Engineer: The target is an RNA-binding protein from a Clostridiales bacterium.

Target sequence: MRTIEVGDVVRSTQGRDRGRCFFVLEADARRVTLADGKLRKLASPKRKNRRHVTFVLRPDCPVRDKVLQGRLPIDAEVRKSLAALLAAGDAEG

Starting minibinder sequence: SEEELEEFYERFQKYYNKMARRYYPKIKRELKKTGDEKAVRKEIRKFRRLMRLQLRLFIRFLRKIAQ

Analyst: All structures and binding effects discussed here are computed, not measured.

Engineer: The first round makes the swap K18E in the binder's first helix, where Lys18 has no steady contact with the target. What's the likely effect?

Analyst: Likely a gain in binding, so this becomes the current lead. Glu18 forms a salt bridge with target Arg71, and binder Tyr15 now rests against that arginine too. Putting a negative charge near Arg71 in place of a positive one probably explains the gain.

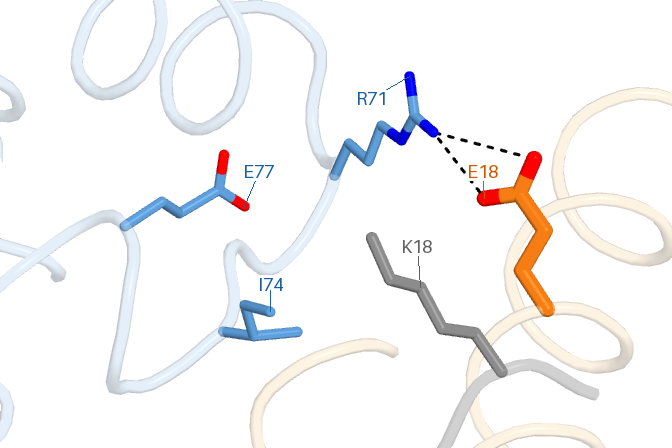
The K18E site with target Arg71, Ile74 and Glu77, with the old side chain gray, the new one orange and target residues blue. Throughout, dashed lines are the polar contacts of just the one model drawn; only those that persist from model to model count as bonds in the text.

Engineer: Next come Y15D and K64E together. Tyr15 lies against target Gly70 and Arg71, while Lys64, in the second helix, has no stable contact. Would this be considered an affinity-maturing change?

Analyst: Yes, predicted affinity improves, and both swaps are kept. Asp15 makes a salt bridge with target Arg71, while Glu64 only grazes target Leu68. Binder Arg11 also picks up contact with Arg71 and a hydrogen bond to the backbone of target Gln69. The new charge pair is a plausible cause, but the two swaps can't be separated.

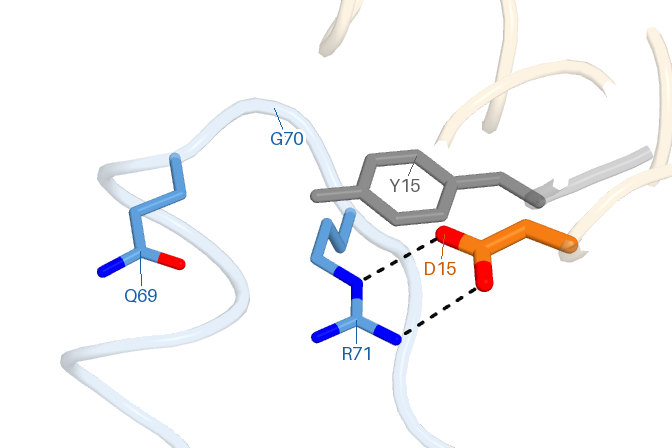
The Y15D site with target Gln69, Gly70 and Arg71.

Engineer: Now M19L with P25R, both in the first helix. Met19 just brushes target Leu72, and Pro25 has no steady contact. Does this variant bind more tightly than the current lead?

Analyst: Yes, more tightly in the prediction, and it takes over as the lead. Neither new residue holds a contact with the target, so the interface doesn't explain it. Replacing a proline might steady the helix, but that is a guess, and Leu19 could matter too.

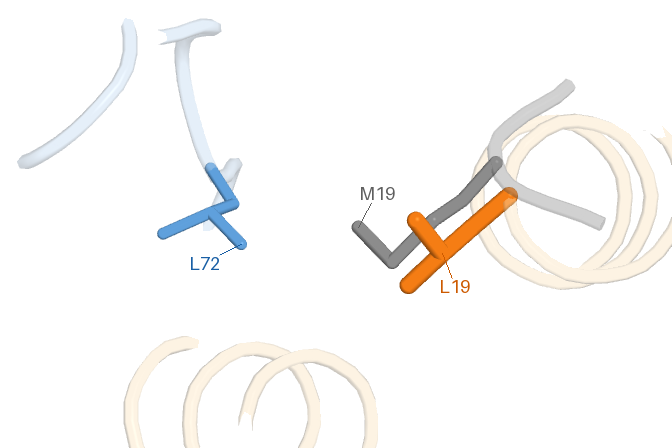
The M19L site with target Leu72.

Engineer: Take R11Q with L53N. Arg11 hydrogen-bonds to target Gln69 and leans on target Arg71, despite their like charges. Leu53, in the second helix, sits against target Glu26 and Leu72. Is this variant a weaker or stronger partner?

Analyst: Apparently neither, by the predictions, so the lead stands. Gln11 stays against Arg71 but drops the bonds to Gln69. Asn53 leaves Glu26, keeps Leu72 and hydrogen-bonds to the backbone of target Leu42. Several neighboring contacts shift as well, and the gains and losses may simply cancel.

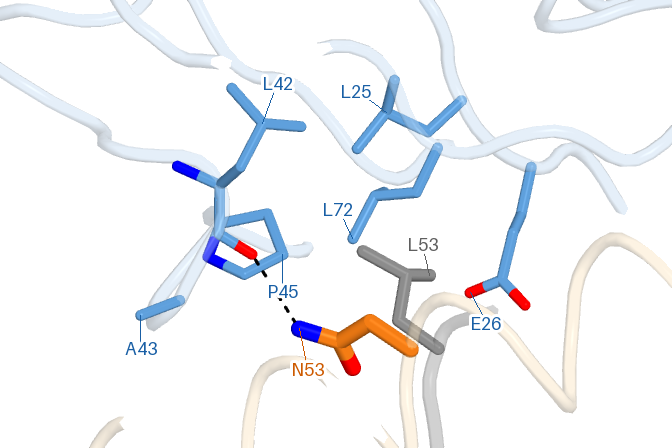
The L53N site with target Leu25, Glu26, Leu42, Ala43, Pro45 and Leu72.

Engineer: What's the likely effect of L57Y? Leu57, in the second helix, nestles against target Glu26, Gly70 and Leu72.

Analyst: Likely a large loss in binding, and the swap is dropped. Tyr57 reaches target Leu25, Val67, Gly70, Arg71 and Leu72, and hydrogen-bonds to the Leu25 backbone. Yet the Glu26 contact goes, binder Leu50 comes off Leu72, and binder Arg11 loses its bonds to target Gln69. The ring may be too bulky to let the helices seat well.

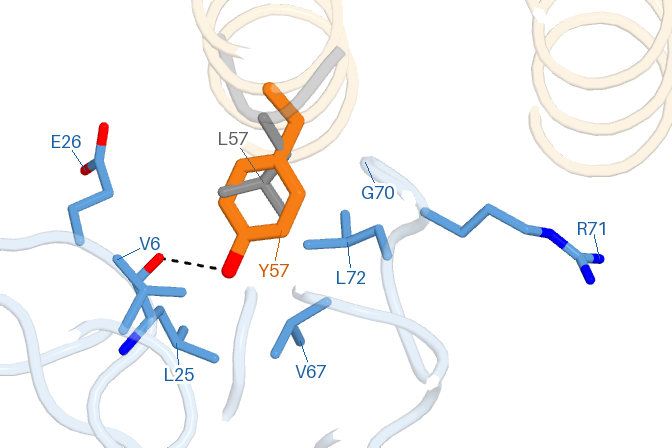
The L57Y site with target Val6, Leu25, Glu26, Val67, Gly70, Arg71 and Leu72.

Engineer: Would L57F, replacing that same leucine against target Glu26, Gly70 and Leu72, be considered affinity-maturing?

Analyst: No, it sharply erodes predicted affinity, so Leu57 stays. Phe57 touches the same target residues as the tyrosine, and binder Arg11 again lets go of target Gln69. Phenylalanine has no hydroxyl, which points to the ring's size or shape as the shared problem. Touching more of the target need not mean fitting it better.

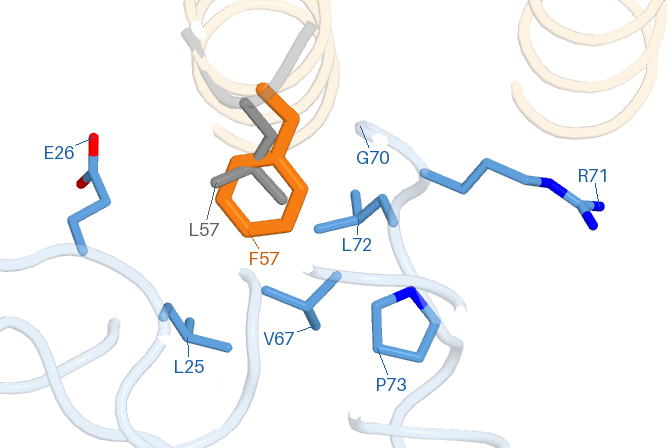
The L57F site with target Leu25, Glu26, Val67, Gly70, Arg71, Leu72 and Pro73.

Engineer: Arg49, in the second helix, rests on target Ala43. Does the R49H variant bind more tightly than the current lead?

Analyst: No, it is expected to bind about as tightly, and the lead is unchanged. His49 hardly reaches Ala43, while binder Arg60 gains a hydrogen bond to the backbone of target Leu68. The arginine's contact with Ala43 seems to contribute little.

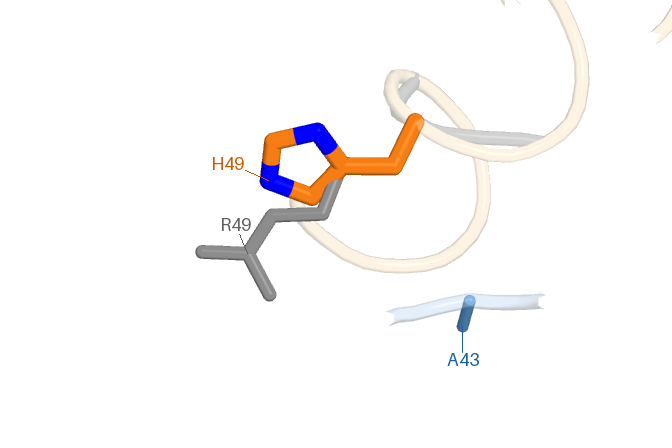
The R49H site with target Ala43.

Engineer: The next round pairs Q54D with R60M in the second helix. Gln54 touches target Leu72. Arg60 lies on target Val6 and hydrogen-bonds to the backbone of target Val67. Weaker or stronger partner?

Analyst: Much weaker, the predictions suggest, and neither swap is kept. The variant has no reliably modelled binding position, so there are no new contacts to read. Aspartate would put a charge beside the hydrophobic Leu72, and methionine cannot make the arginine's hydrogen bond. Either or both could be responsible.

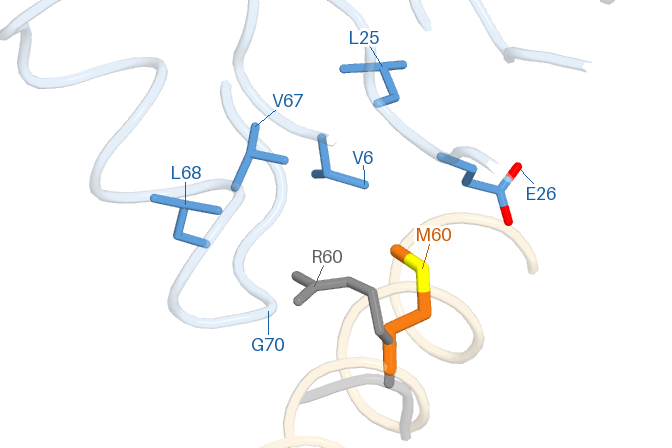
The R60M site with target Val6, Leu25, Glu26, Val67, Leu68 and Gly70.

Engineer: What's the likely effect of Q54L alone, again replacing the glutamine that touches target Leu72?

Analyst: Likely a gain in binding, making this the current lead. Leu54 fits against both Leu72 and target Arg71. A nonpolar side chain probably suits the leucine and the hydrocarbon stretch of the arginine. That would also fit the loss in the variant carrying Asp54, without proving its cause.

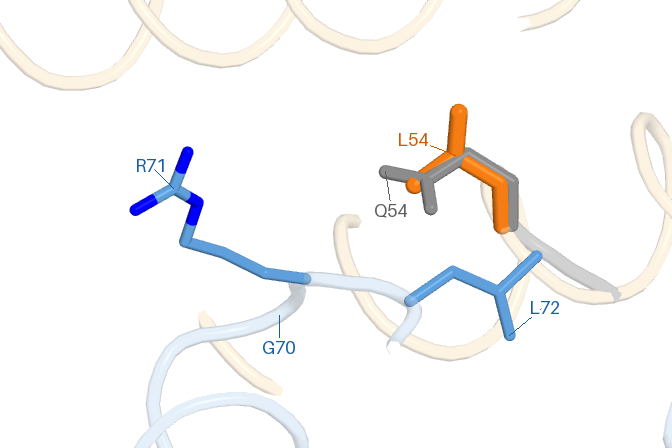
The Q54L site with target Gly70, Arg71 and Leu72.

Engineer: Consider R11Q with F61R. Arg11 bonds to the backbone of target Gln69 and lies against target Arg71. Phe61, late in the second helix, covers target Gln69 and Gly70. Is this an affinity-maturing change?

Analyst: No, predicted affinity stays about flat, and the lead holds. Gln11 retains only the Arg71 contact, and binder Leu54 slips off that residue. Arg61 still covers Gln69 and Gly70, so its long side chain may stand in for the ring, at least alongside Gln11.

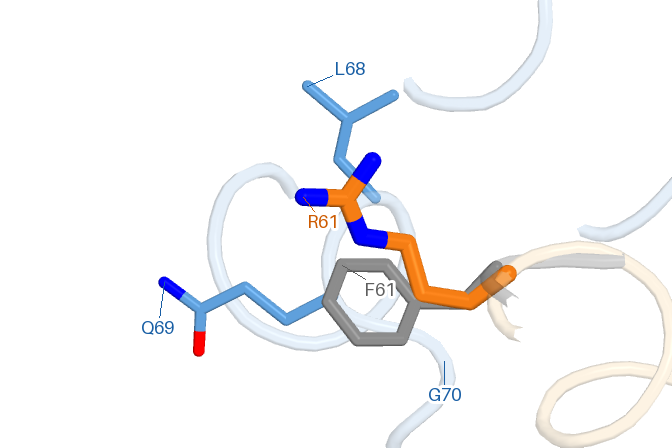
The F61R site with target Leu68, Gln69 and Gly70.

Engineer: Now L50A with F61H. Leu50, in the second helix, meets target Leu42, Ala43 and Leu72, and Phe61 lies over target Gln69 and Gly70. Does this bind more tightly than the current lead?

Analyst: No, less tightly as modelled, so both are set aside. Ala50 reaches only Ala43. His61 keeps the phenylalanine's contacts and adds a hydrogen bond to the backbone of target Leu68, while binder Arg11 loses its bond to Gln69. Reduced nonpolar contact at either position might be the cost, and this round can't say which.

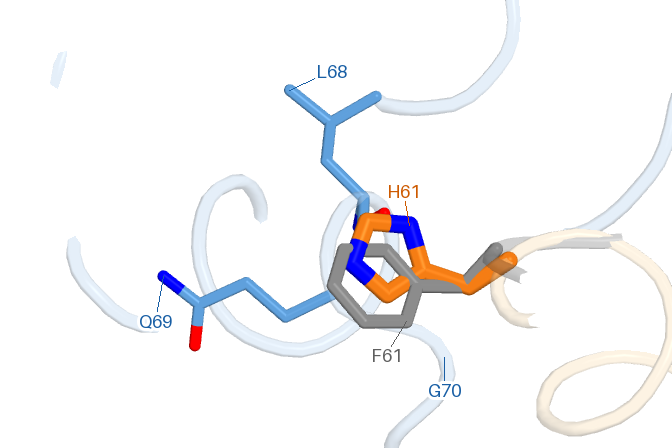
The F61H site with target Leu68, Gln69 and Gly70.

Engineer: How about R11Q with K28R? Arg11 has its contacts with target Gln69 and Arg71, and Lys28, in the first helix, has no lasting ones. Weaker or stronger partner?

Analyst: Apparently neither, as computed, so nothing carries forward. Arg28 also stays clear of the target, and Gln11 again keeps only Arg71. R11Q has now been neutral with different companions, which suggests the bond to Gln69 is dispensable, or is offset by repulsion between the two arginines.

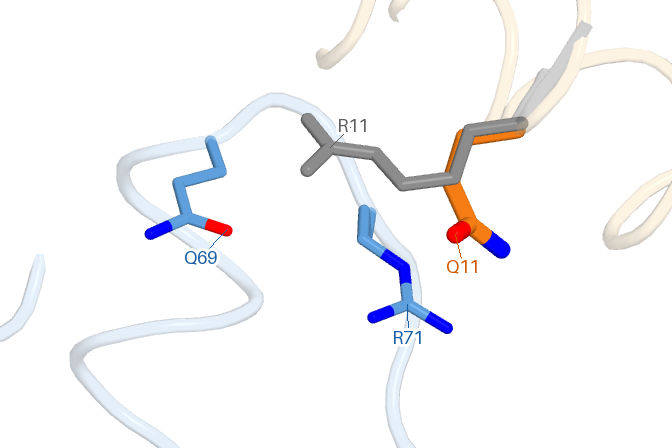
The R11Q site with target Gln69 and Arg71.

Engineer: What's the likely effect of L50A by itself, replacing the leucine that meets target Leu42, Ala43 and Leu72?

Analyst: Likely no real change in binding, and the lead keeps Leu50. Ala50 touches only Ala43, binder Arg49 comes off that residue, and binder Arg60 leaves target Val6, all at little apparent cost. The earlier loss with L50A and F61H therefore probably comes from the histidine or from the combination.

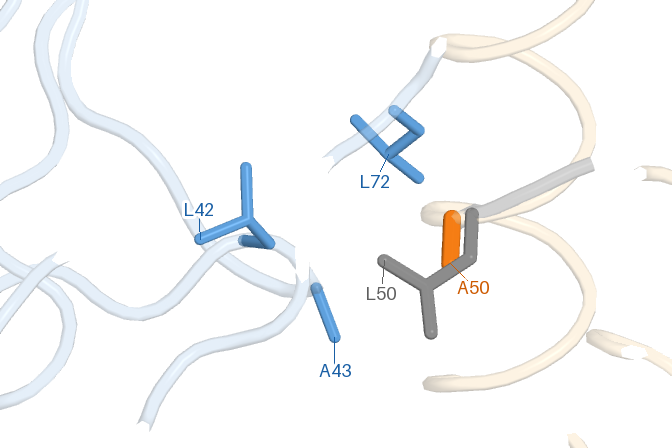
The L50A site with target Leu42, Ala43 and Leu72.

Engineer: Next are R56Y and F58Q in the second helix. Arg56 lies against target Glu26 and forms a salt bridge with it, while Phe58 only skims target Gly70. Would that mature affinity?

Analyst: No, predicted affinity falls steeply, and the pair is dropped. Tyr56 still touches Glu26 and hydrogen-bonds to the backbone of target Ala27, but cannot form the salt bridge, which passes to binder Arg52. Gln58 settles on Gly70 as binder Phe61 leaves it, and binder Arg60 loses its bond to target Val67. The original charge pair may matter, or Phe58 may support the binder's own fold.

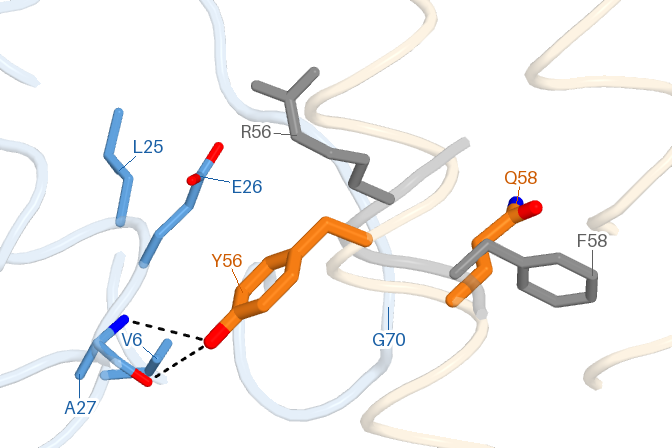
The R56Y and F58Q sites with target Val6, Leu25, Glu26, Ala27 and Gly70.

Engineer: Leu31, in the first helix, makes no steady target contact. Does the L31A variant bind more tightly than the current lead?

Analyst: No, it is predicted to bind far less tightly, and Leu31 stays. No dependable bound arrangement emerges, and target contacts don't explain why. The leucine may help hold the binder's two helices together, a job alanine would be too small to do.

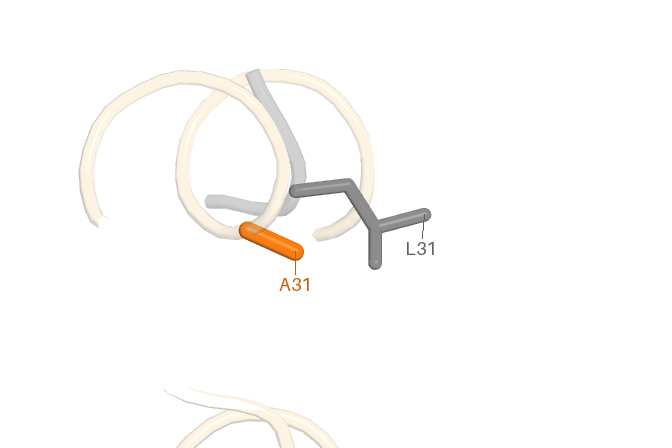
The L31A variant laid onto the earlier design's pose, with no target residue near enough to draw.

Engineer: And F61S, replacing the ring that covers target Gln69 and Gly70? Weaker or stronger partner?

Analyst: Much weaker, it appears from the predictions, so Phe61 remains. Ser61 hydrogen-bonds to the Gly70 backbone but no longer covers either residue, and binder Arg11 loses touch with Gln69 and target Arg71. Given the arginine and histidine variants, this position seems to need a large side chain with plenty of hydrocarbon surface, and a new hydrogen bond doesn't appear to compensate.

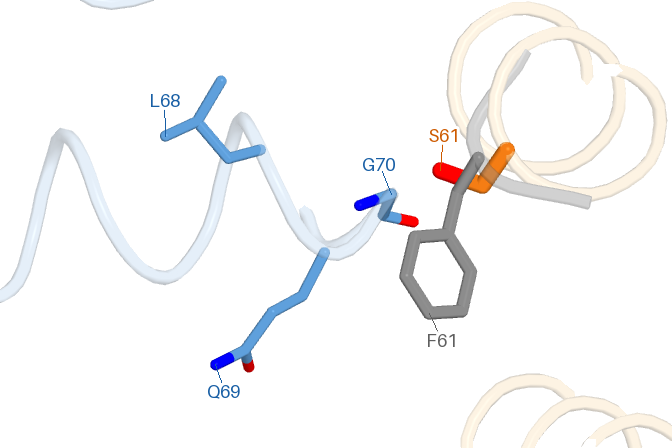
The F61S site with target Leu68, Gln69 and Gly70.

Engineer: Which design comes out best overall?

Analyst: The one carrying Y15D, K18E, M19L, P25R, Q54L and K64E. It is predicted to bind far better than the starting design, with a confidently modelled interface.

Final sequence: SEEELEEFYERFQKDYNELARRYYRKIKRELKKTGDEKAVRKEIRKFRRLMRLLLRLFIRFLREIAQ

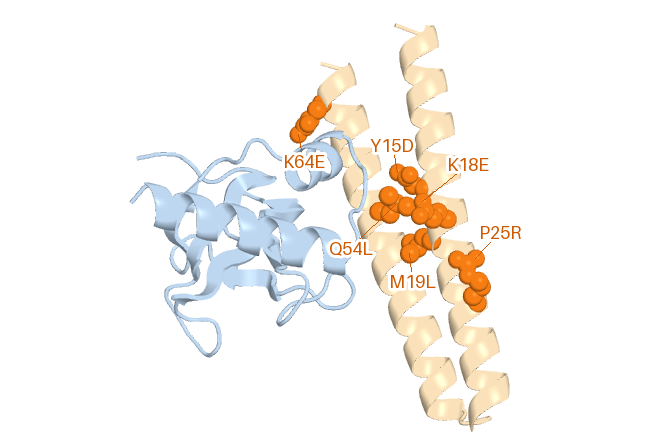
The whole final complex, with the target pale blue, the binder pale orange and side chains that differ from the start as orange spheres.

Engineer: So what does this target want from a binder?

Analyst: The predictions favor a second helix that lays leucines at binder positions 54 and 57 against the target's loop from Gly70 to Leu72, with a large side chain such as Phe61 over target Gln69 and Gly70. They also favor acidic residues on the first helix near target Arg71. Glu18 helps on its own, though Asp15 holds the salt bridge in the final design.

Binder Arg56, paired with target Glu26, and Arg60, bonded to the backbone of target Val67 and Leu68, look worth keeping, although neither is changed in isolation. Binder positions 11, 49, 50 and 53 appear more forgiving. The predictions argue against aromatic rings at 57, serine and possibly histidine at 61, and perhaps aspartate at 54. They also warn against shrinking binder Leu31, which seems to matter without touching the target.